The surface that this nanobody covered was helical and strongly basic, with arginines and a lysine around a small hydrophobic patch and a single glutamate. It belonged to the small ribosomal subunit protein bS20 from the SAR202 cluster.

Target sequence: MPAAKARRQSVKNSQRNGSVRTATRTSIGKALRSVEGGDVDAATTSVGDAIRSIDLAVRKGLMHRNAAARRKSRISARLNKLQNA

Starting nanobody: QVQLQESGGGLVQAGGSLRLSCAASGSDYTIYYTDWDRQAPGKQRELVATISSDGSTKYADSVKGRFTISRDNAKNTVYLQMNSLKPEDTAVYYCNAFAIVNGEVYDDYWGQGTQVTVSS

Predicted complex (target, then binder):
Amino acid sequence: MPAAKARRQSVKNSQRNGSVRTATRTSIGKALRSVEGGDVDAATTSVGDAIRSIDLAVRKGLMHRNAAARRKSRISARLNKLQNA
Amino acid sequence: QVQLQESGGGLVQAGGSLRLSCAASGSDYTIYYTDWDRQAPGKQRELVATISSDGSTKYADSVKGRFTISRDNAKNTVYLQMNSLKPEDTAVYYCNAFAIVNGEVYDDYWGQGTQVTVSS
Repeated sequence: MPAAKARRQSVKNSQRNGSVRTATRTSIGKALRSVEGGDVDAATTSVGDAIRSIDLAVRKGLMHRNAAARRKSRISARLNKLQNA
Repeated sequence: QVQLQESGGGLVQAGGSLRLSCAASGSDYTIYYTDWDRQAPGKQRELVATISSDGSTKYADSVKGRFTISRDNAKNTVYLQMNSLKPEDTAVYYCNAFAIVNGEVYDDYWGQGTQVTVSS
């Protein structure tokens, strides 16, 4: 009996975690494309969105904090270059 | 998909040199960064060196002046030249690509790793 309930919650968590992974990957891609597009306002918004999504993935245990720091640093550095060009 | 194949690891005496290779293959991908990470027994994986698509590089403090990352775009291969090797460089070295695949999604791709063992 407890195993069936735990299995249902595990399946639901897996589906939600898959959505978080996809959203995070999409938000990072959007941030990089926005910076390449050169619109500072759009890039600022999209980089902020990606950082929030990365932080959520870390809280859910879906991304290691070192991988998260690397990704945030890279998209932030690209935004900073755009802002200072 | 993109696949990464590391090679060049082995056993070497302290003070020696090795060159690691990370060959990328697959279709419909764009790589933004290629990294070399390492993981020693009982330790967390750490960044050793990175090269970005614009050619800029960054190194961990522990390897600066001894390791050089470079890229040959014609061969889709990134290299890590490791000189003046020390026993503390002993680790499994992993290649990682920060990439977009199929024009849509940025993600990390990892090789299987190559062992580097530096004896005293």

All structures and outcomes came from computation, not from experiment. Numbering is sequential along each chain, and residues belong to the binder unless marked as the target's.

At the start, Tyr32 of CDR1 lay against target Leu32, Glu36 and Arg78, and Tyr33 against target Arg74. Asp35 formed salt bridges with target Arg70 and Arg74, and framework Asp37 with the first of these. In CDR2, Asp54 paired with target Lys81, while Phe98 of CDR3 rested on target Leu32 and Arg71.

Trial 1, N96W+F98W+D108Q, gave a predicted loss against the starting design. Of these CDR3 positions, only Phe98 had made substantial contact. The variant could not be placed reliably on the target, so crowding by two bulky tryptophans was only a possible explanation.

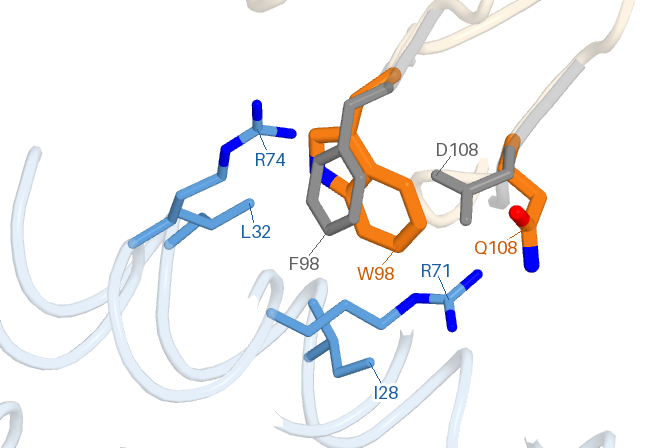
F98W and D108Q overlaid on the earlier pose near target Leu32 and Arg71, with old side chains gray, new ones orange and target residues blue. In every panel, a dashed line is a polar contact in that particular model; the description keeps to bonds found in a majority of the models.

In trial 2, Y33W+D35L+F98L was predicted to be very damaging. It removed the Tyr33 hydrogen bond to target Arg78 and the Asp35 carboxylate that had served two target arginines. Leucine cannot balance their charge, which may have mattered, but no dependable pose emerged.

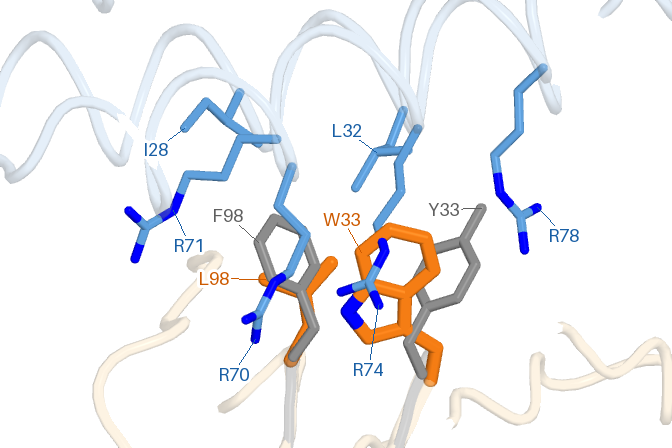
Y33W and F98L overlaid on the earlier pose near target Leu32, Arg74 and Arg78.

Trial 3, Y32F+F98E+V105A, brought a large predicted gain and became the best design so far. Phe32 still lay against target Leu32 and Glu36, though without the hydrogen bond to the latter. Glu98 traded aromatic packing for a salt bridge with target Arg74. Ala105 settled against target Arg25, which valine had only grazed, and neighboring Tyr106 made a backbone hydrogen bond there. An acid among arginines and a closer approach by CDR3 were both plausible causes, but neither was tested alone.

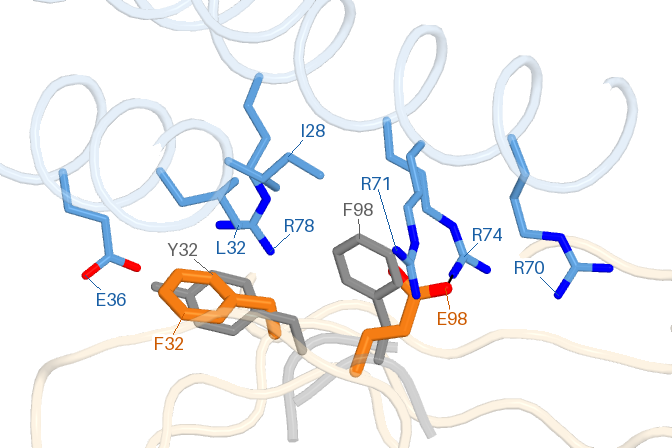
Y32F and F98E with target Leu32, Glu36, Arg71 and Arg74.

F32Y+Y106H, in trial 4, was predicted to be advantageous and was carried forward too. The restored hydroxyl of Tyr32 again bonded to target Glu36. His106 leaned on target Arg25, whereas tyrosine had bonded to that residue's backbone and touched target Ile28 and Leu32. Elsewhere, Asp54 gained a salt bridge to target Arg78 and Glu98 one to target Arg71, while two other bridges disappeared. Either substitution could have supplied the benefit.

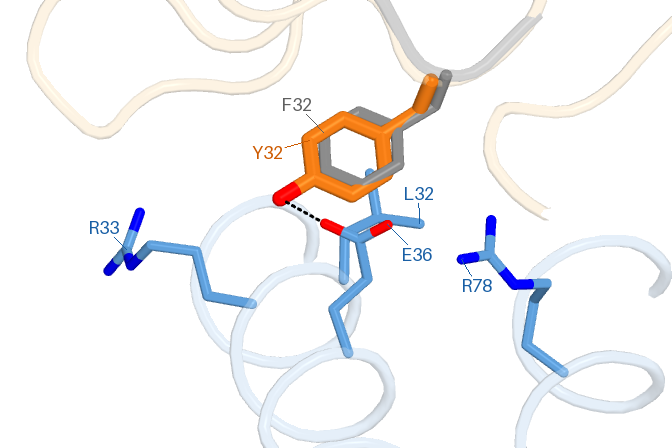
F32Y with target Leu32, Arg33, Glu36 and Arg78.

Trial 5 applied Y32L+S52G to this new best design, for a predicted loss. Leucine kept the contact with target Leu32 but gave up both packing and hydrogen bonding with target Glu36. Ser52 in CDR2 had hardly reached target Arg78, so the missing tyrosine seemed the likelier cause, although glycine might also have loosened the loop.

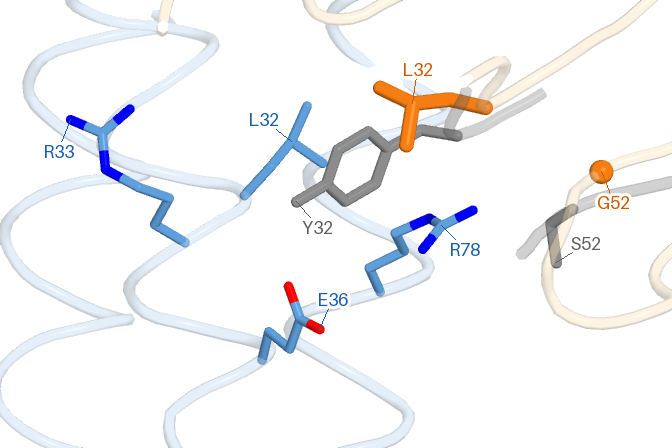
Y32L and S52G with target Leu32, Glu36 and Arg78.

For trial 6, I100K+E104F+D107Y, the prediction was a large loss. The binder shifted, and Lys100 paired with target Glu36 in place of isoleucine's contact with target Gly29 and Leu32. Position 104 moved from target Arg25 to Thr26. Tyr107 packed broadly but lacked aspartate's salt bridges to target Arg70 and Arg71, suggesting that more surface in CDR3 did not make up for lost charge pairing.

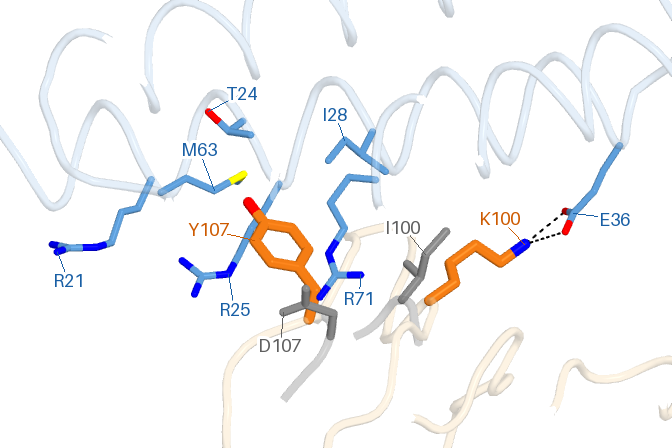
D107Y and I100K with target Arg25, Ile28, Glu36, Met63 and Arg71.

Trial 7, E104S+D107N, was predicted to be strongly damaging. Glu104 had rested on target Arg25, and Asp107 had bridged two target arginines, whereas both replacements merely brushed the surface. Because asparagine closely matches aspartate in shape, charge seemed important, though two acids were removed at once.

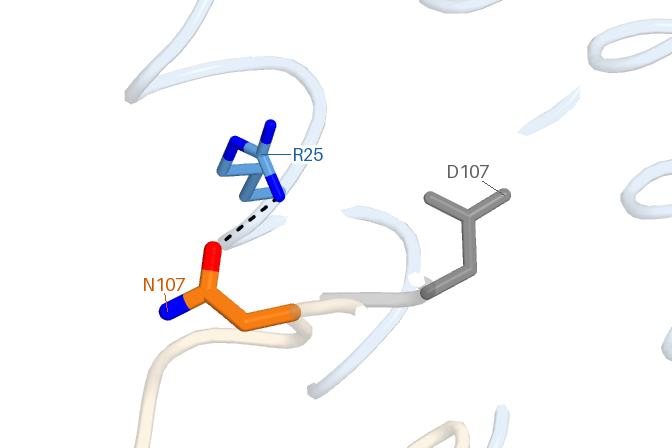
D107N near target Arg25, with the old binder overlaid on the new pose.

With Y32F+S56N+D107V, trial 8 produced a large predicted loss. Phe32 could not hydrogen-bond to target Glu36, and Asn56 in CDR2 lost serine's bond to target Lys81. Val107 still touched target Arg71 but offered no countercharge. Each position thus surrendered a polar interaction, and any of them could have contributed.

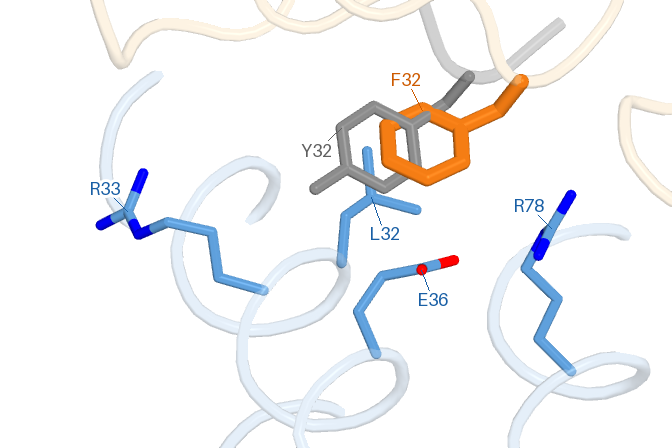
Y32F with target Leu32, Arg33, Glu36 and Arg78.

Trial 9 paired D54E+D107P, and a large loss was predicted. Glu54 preserved the salt bridges to target Arg78 and Lys81, though not the packing on the arginine. Pro107 met target Arg71 through packing and a backbone hydrogen bond, without aspartate's ion pairs. That made position 107 the stronger suspect.

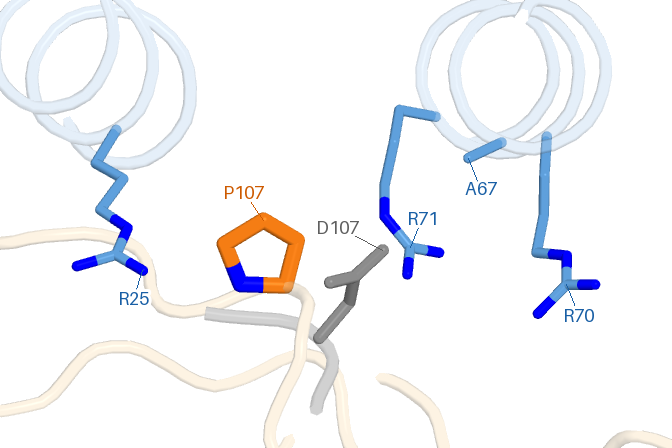
D107P with target Arg25, Ala67, Arg70 and Arg71.

In trial 10, S56Y+D107R was predicted to be highly damaging. Tyr56 found no lasting partner where serine had bonded to target Lys81. Arg107 replaced two salt bridges with a positive charge close to target Arg25, an arrangement that was probably repulsive.

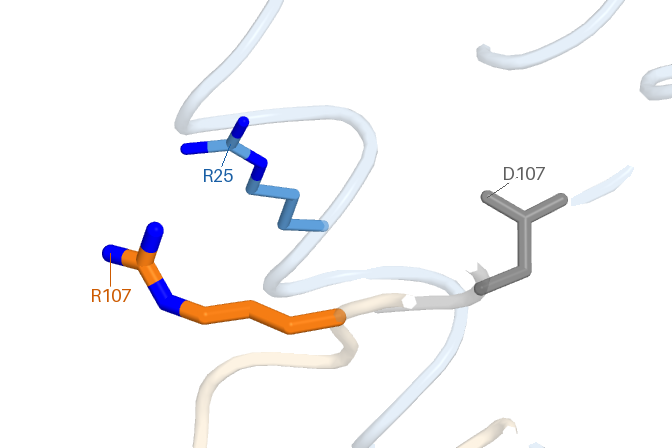
D107R near target Arg25, with the old binder overlaid on the new pose.

Y32I+D54Q, the pair in trial 11, led to a large predicted loss. Ile32 reached target Leu32 but no longer target Glu36. Neutral Gln54 only skimmed target Arg78 and Lys81, both of which aspartate had held by salt bridges. CDR1 and CDR2 each appeared to have lost an anchor.

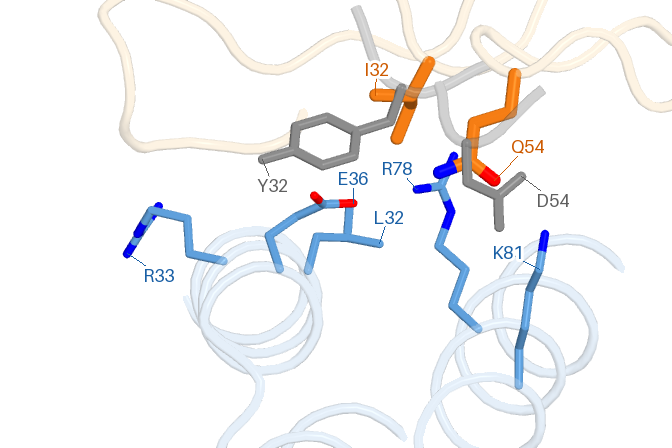
Y32I and D54Q with target Leu32, Glu36, Arg78 and Lys81.

Trial 12, Y32E+I100F, came out as a large predicted loss. In a shifted pose, Glu32 left target Leu32 and Glu36 to pair with target Arg78. Phe100 retained contact with target Leu32 but not Gly29. Even on this basic target, an acid seemed a poor replacement for a ring lying beside a leucine and a glutamate.

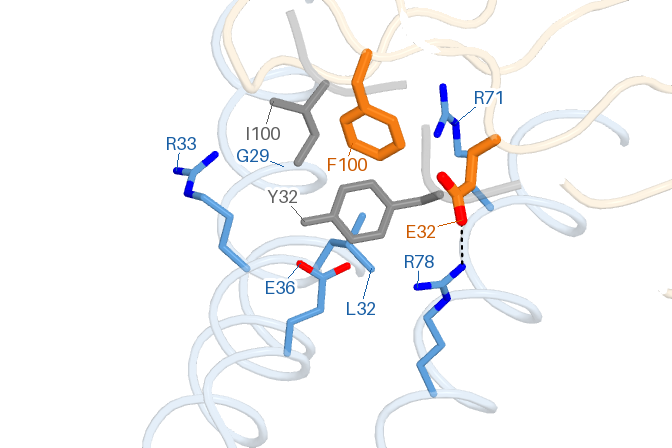
I100F and Y32E with target Gly29, Leu32, Glu36 and Arg78.

The substitutions of trial 13, Y33V+D54R, were predicted to be severely damaging. Tyr33 had lain along target Arg74 and bonded to its backbone, and Asp54 had paired with target Arg78 and Lys81. Those two would probably repel an arginine, but the variant's placement was too uncertain to show new contacts.

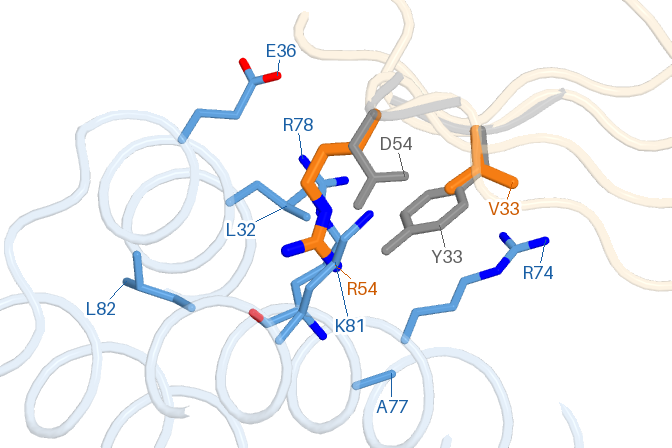
Y33V and D54R overlaid on the earlier pose near target Arg74, Arg78 and Lys81.

Trial 14 introduced E104R+A105I, with a large predicted loss. Arg104 still lay against target Arg25, and Ile105 kept the backbone bond there. However, the bond from position 105 to target Arg71 vanished, as did the bridges from Glu98 to target Arg71 and from Asp54 to target Arg78. Reversed charge or added bulk may have unsettled the wider interface.

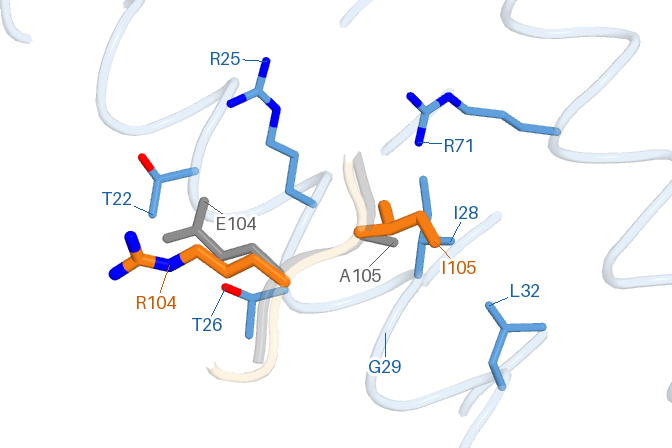
A105I and E104R with target Thr22, Arg25, Ile28 and Arg71.

In trial 15, E98R+A105V+H106Y was predicted to be very damaging. Positions 105 and 106 returned to their starting residues, and arginine replaced the glutamate that had bridged target Arg71 and Arg74. Repulsion was a reasonable inference, although there was no trustworthy pose to confirm it.

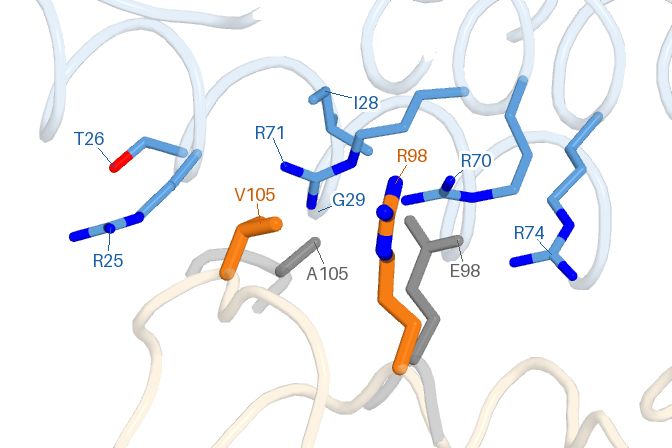
A105V and E98R overlaid on the earlier pose near target Arg25, Arg71 and Arg74.

Trial 16, Y32L+S52D, yielded a large predicted loss. The new leucine made only glancing contact where tyrosine had engaged target Leu32 and Glu36. Asp52 formed a salt bridge with target Arg78, but the binder moved and Asp54 lost its own bridge to that residue. The added acid apparently exchanged one pairing for another.

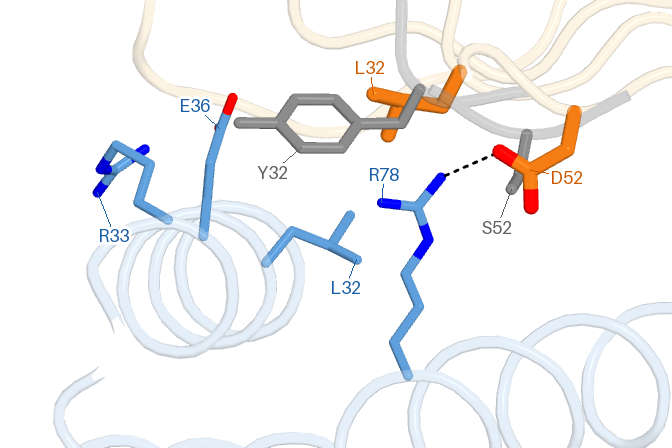
Y32L and S52D with target Leu32, Glu36 and Arg78.

For Y33N+S56Q in trial 17, a loss was predicted. Asn33 stayed against target Arg74 without tyrosine's bond to its backbone. Gln56 rested on target Lys81 and bonded instead to the backbone of target Ala77. These contacts seemed not to compensate for the loss of both Asp54 salt bridges and the one between Asp107 and target Arg70.

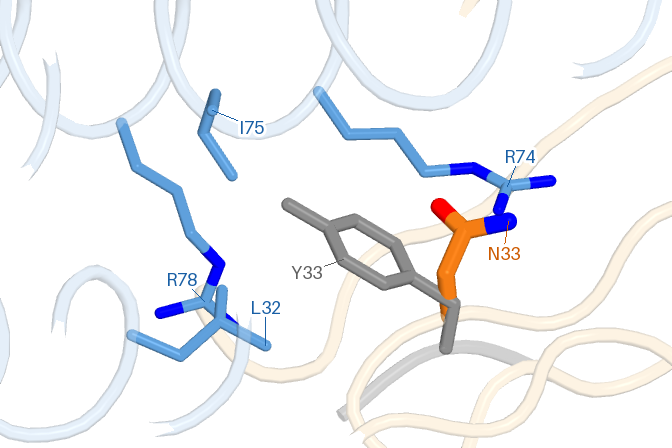
Y33N with target Leu32, Arg74, Ile75 and Arg78.

Trial 18, S53A+D107Q, was predicted to be strongly damaging. Ser53 in CDR2 had hydrogen-bonded to target Glu36 and Arg78, and alanine, lacking the hydroxyl, held neither. Gln107 left target Arg70 and Arg71 and only grazed target Arg25. Polar links were thus broken in two loops, and both may have counted.

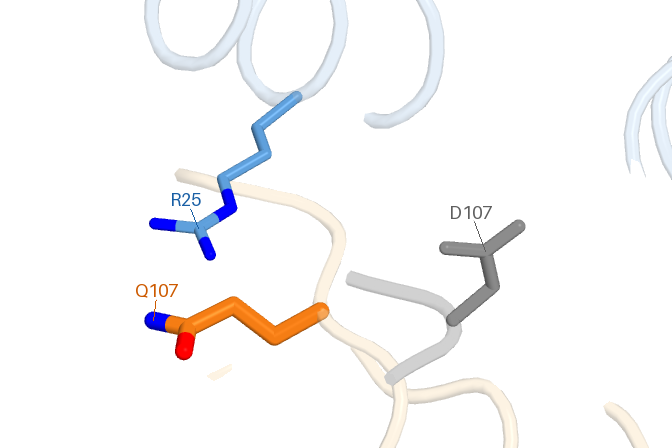
D107Q near target Arg25, with the old binder overlaid on the new pose.

The best design overall was that of trial 4. With position 32 back to tyrosine, it differed from the start by F98E+V105A+Y106H. It represented a large predicted gain, and its interface was modelled with confidence.

Final sequence: QVQLQESGGGLVQAGGSLRLSCAASGSDYTIYYTDWDRQAPGKQRELVATISSDGSTKYADSVKGRFTISRDNAKNTVYLQMNSLKPEDTAVYYCNAEAIVNGEAHDDYWGQGTQVTVSS

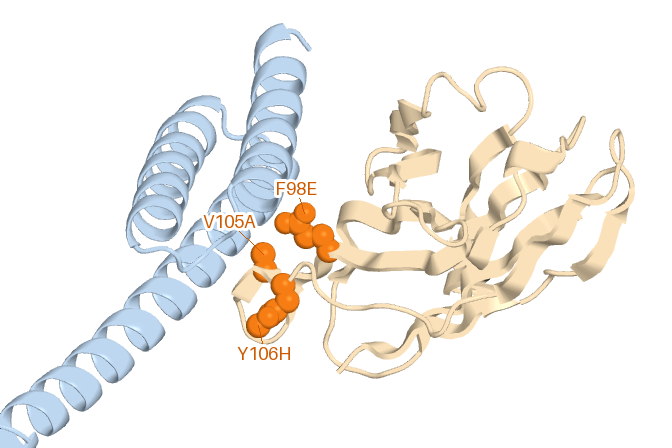
The final complex, with the target pale blue, the binder pale orange and the side chains that differ from the start as orange spheres.

Above all, the predictions favored well-placed acids: Asp54 facing target Arg78 and Lys81, Glu98 facing target Arg71 and Arg74, and Asp107 facing target Arg70 and Arg71, supported by Asp35 at target Arg74. Every trial that replaced Asp107 gave a large predicted loss, although, as throughout, no substitution was made alone. Not every salt bridge signalled progress, since those from Asp35 and Asp37 to target Arg70 reappeared in many poorer variants.

Around these acids, the predictions favored tyrosines at 32 and 33, able both to pack and to hydrogen-bond, and small hydroxyl-bearing serines at 53 and 56. In CDR3, the preferred design had hydrophobic Ile100 over target Gly29 and Leu32, with Glu104, a compact Ala105 and His106 beside target Arg25. The changes to avoid, by the same predictions, were aliphatic or acidic residues at 32, neutral replacements for the paired acids, and added lysine or arginine facing this already positive surface.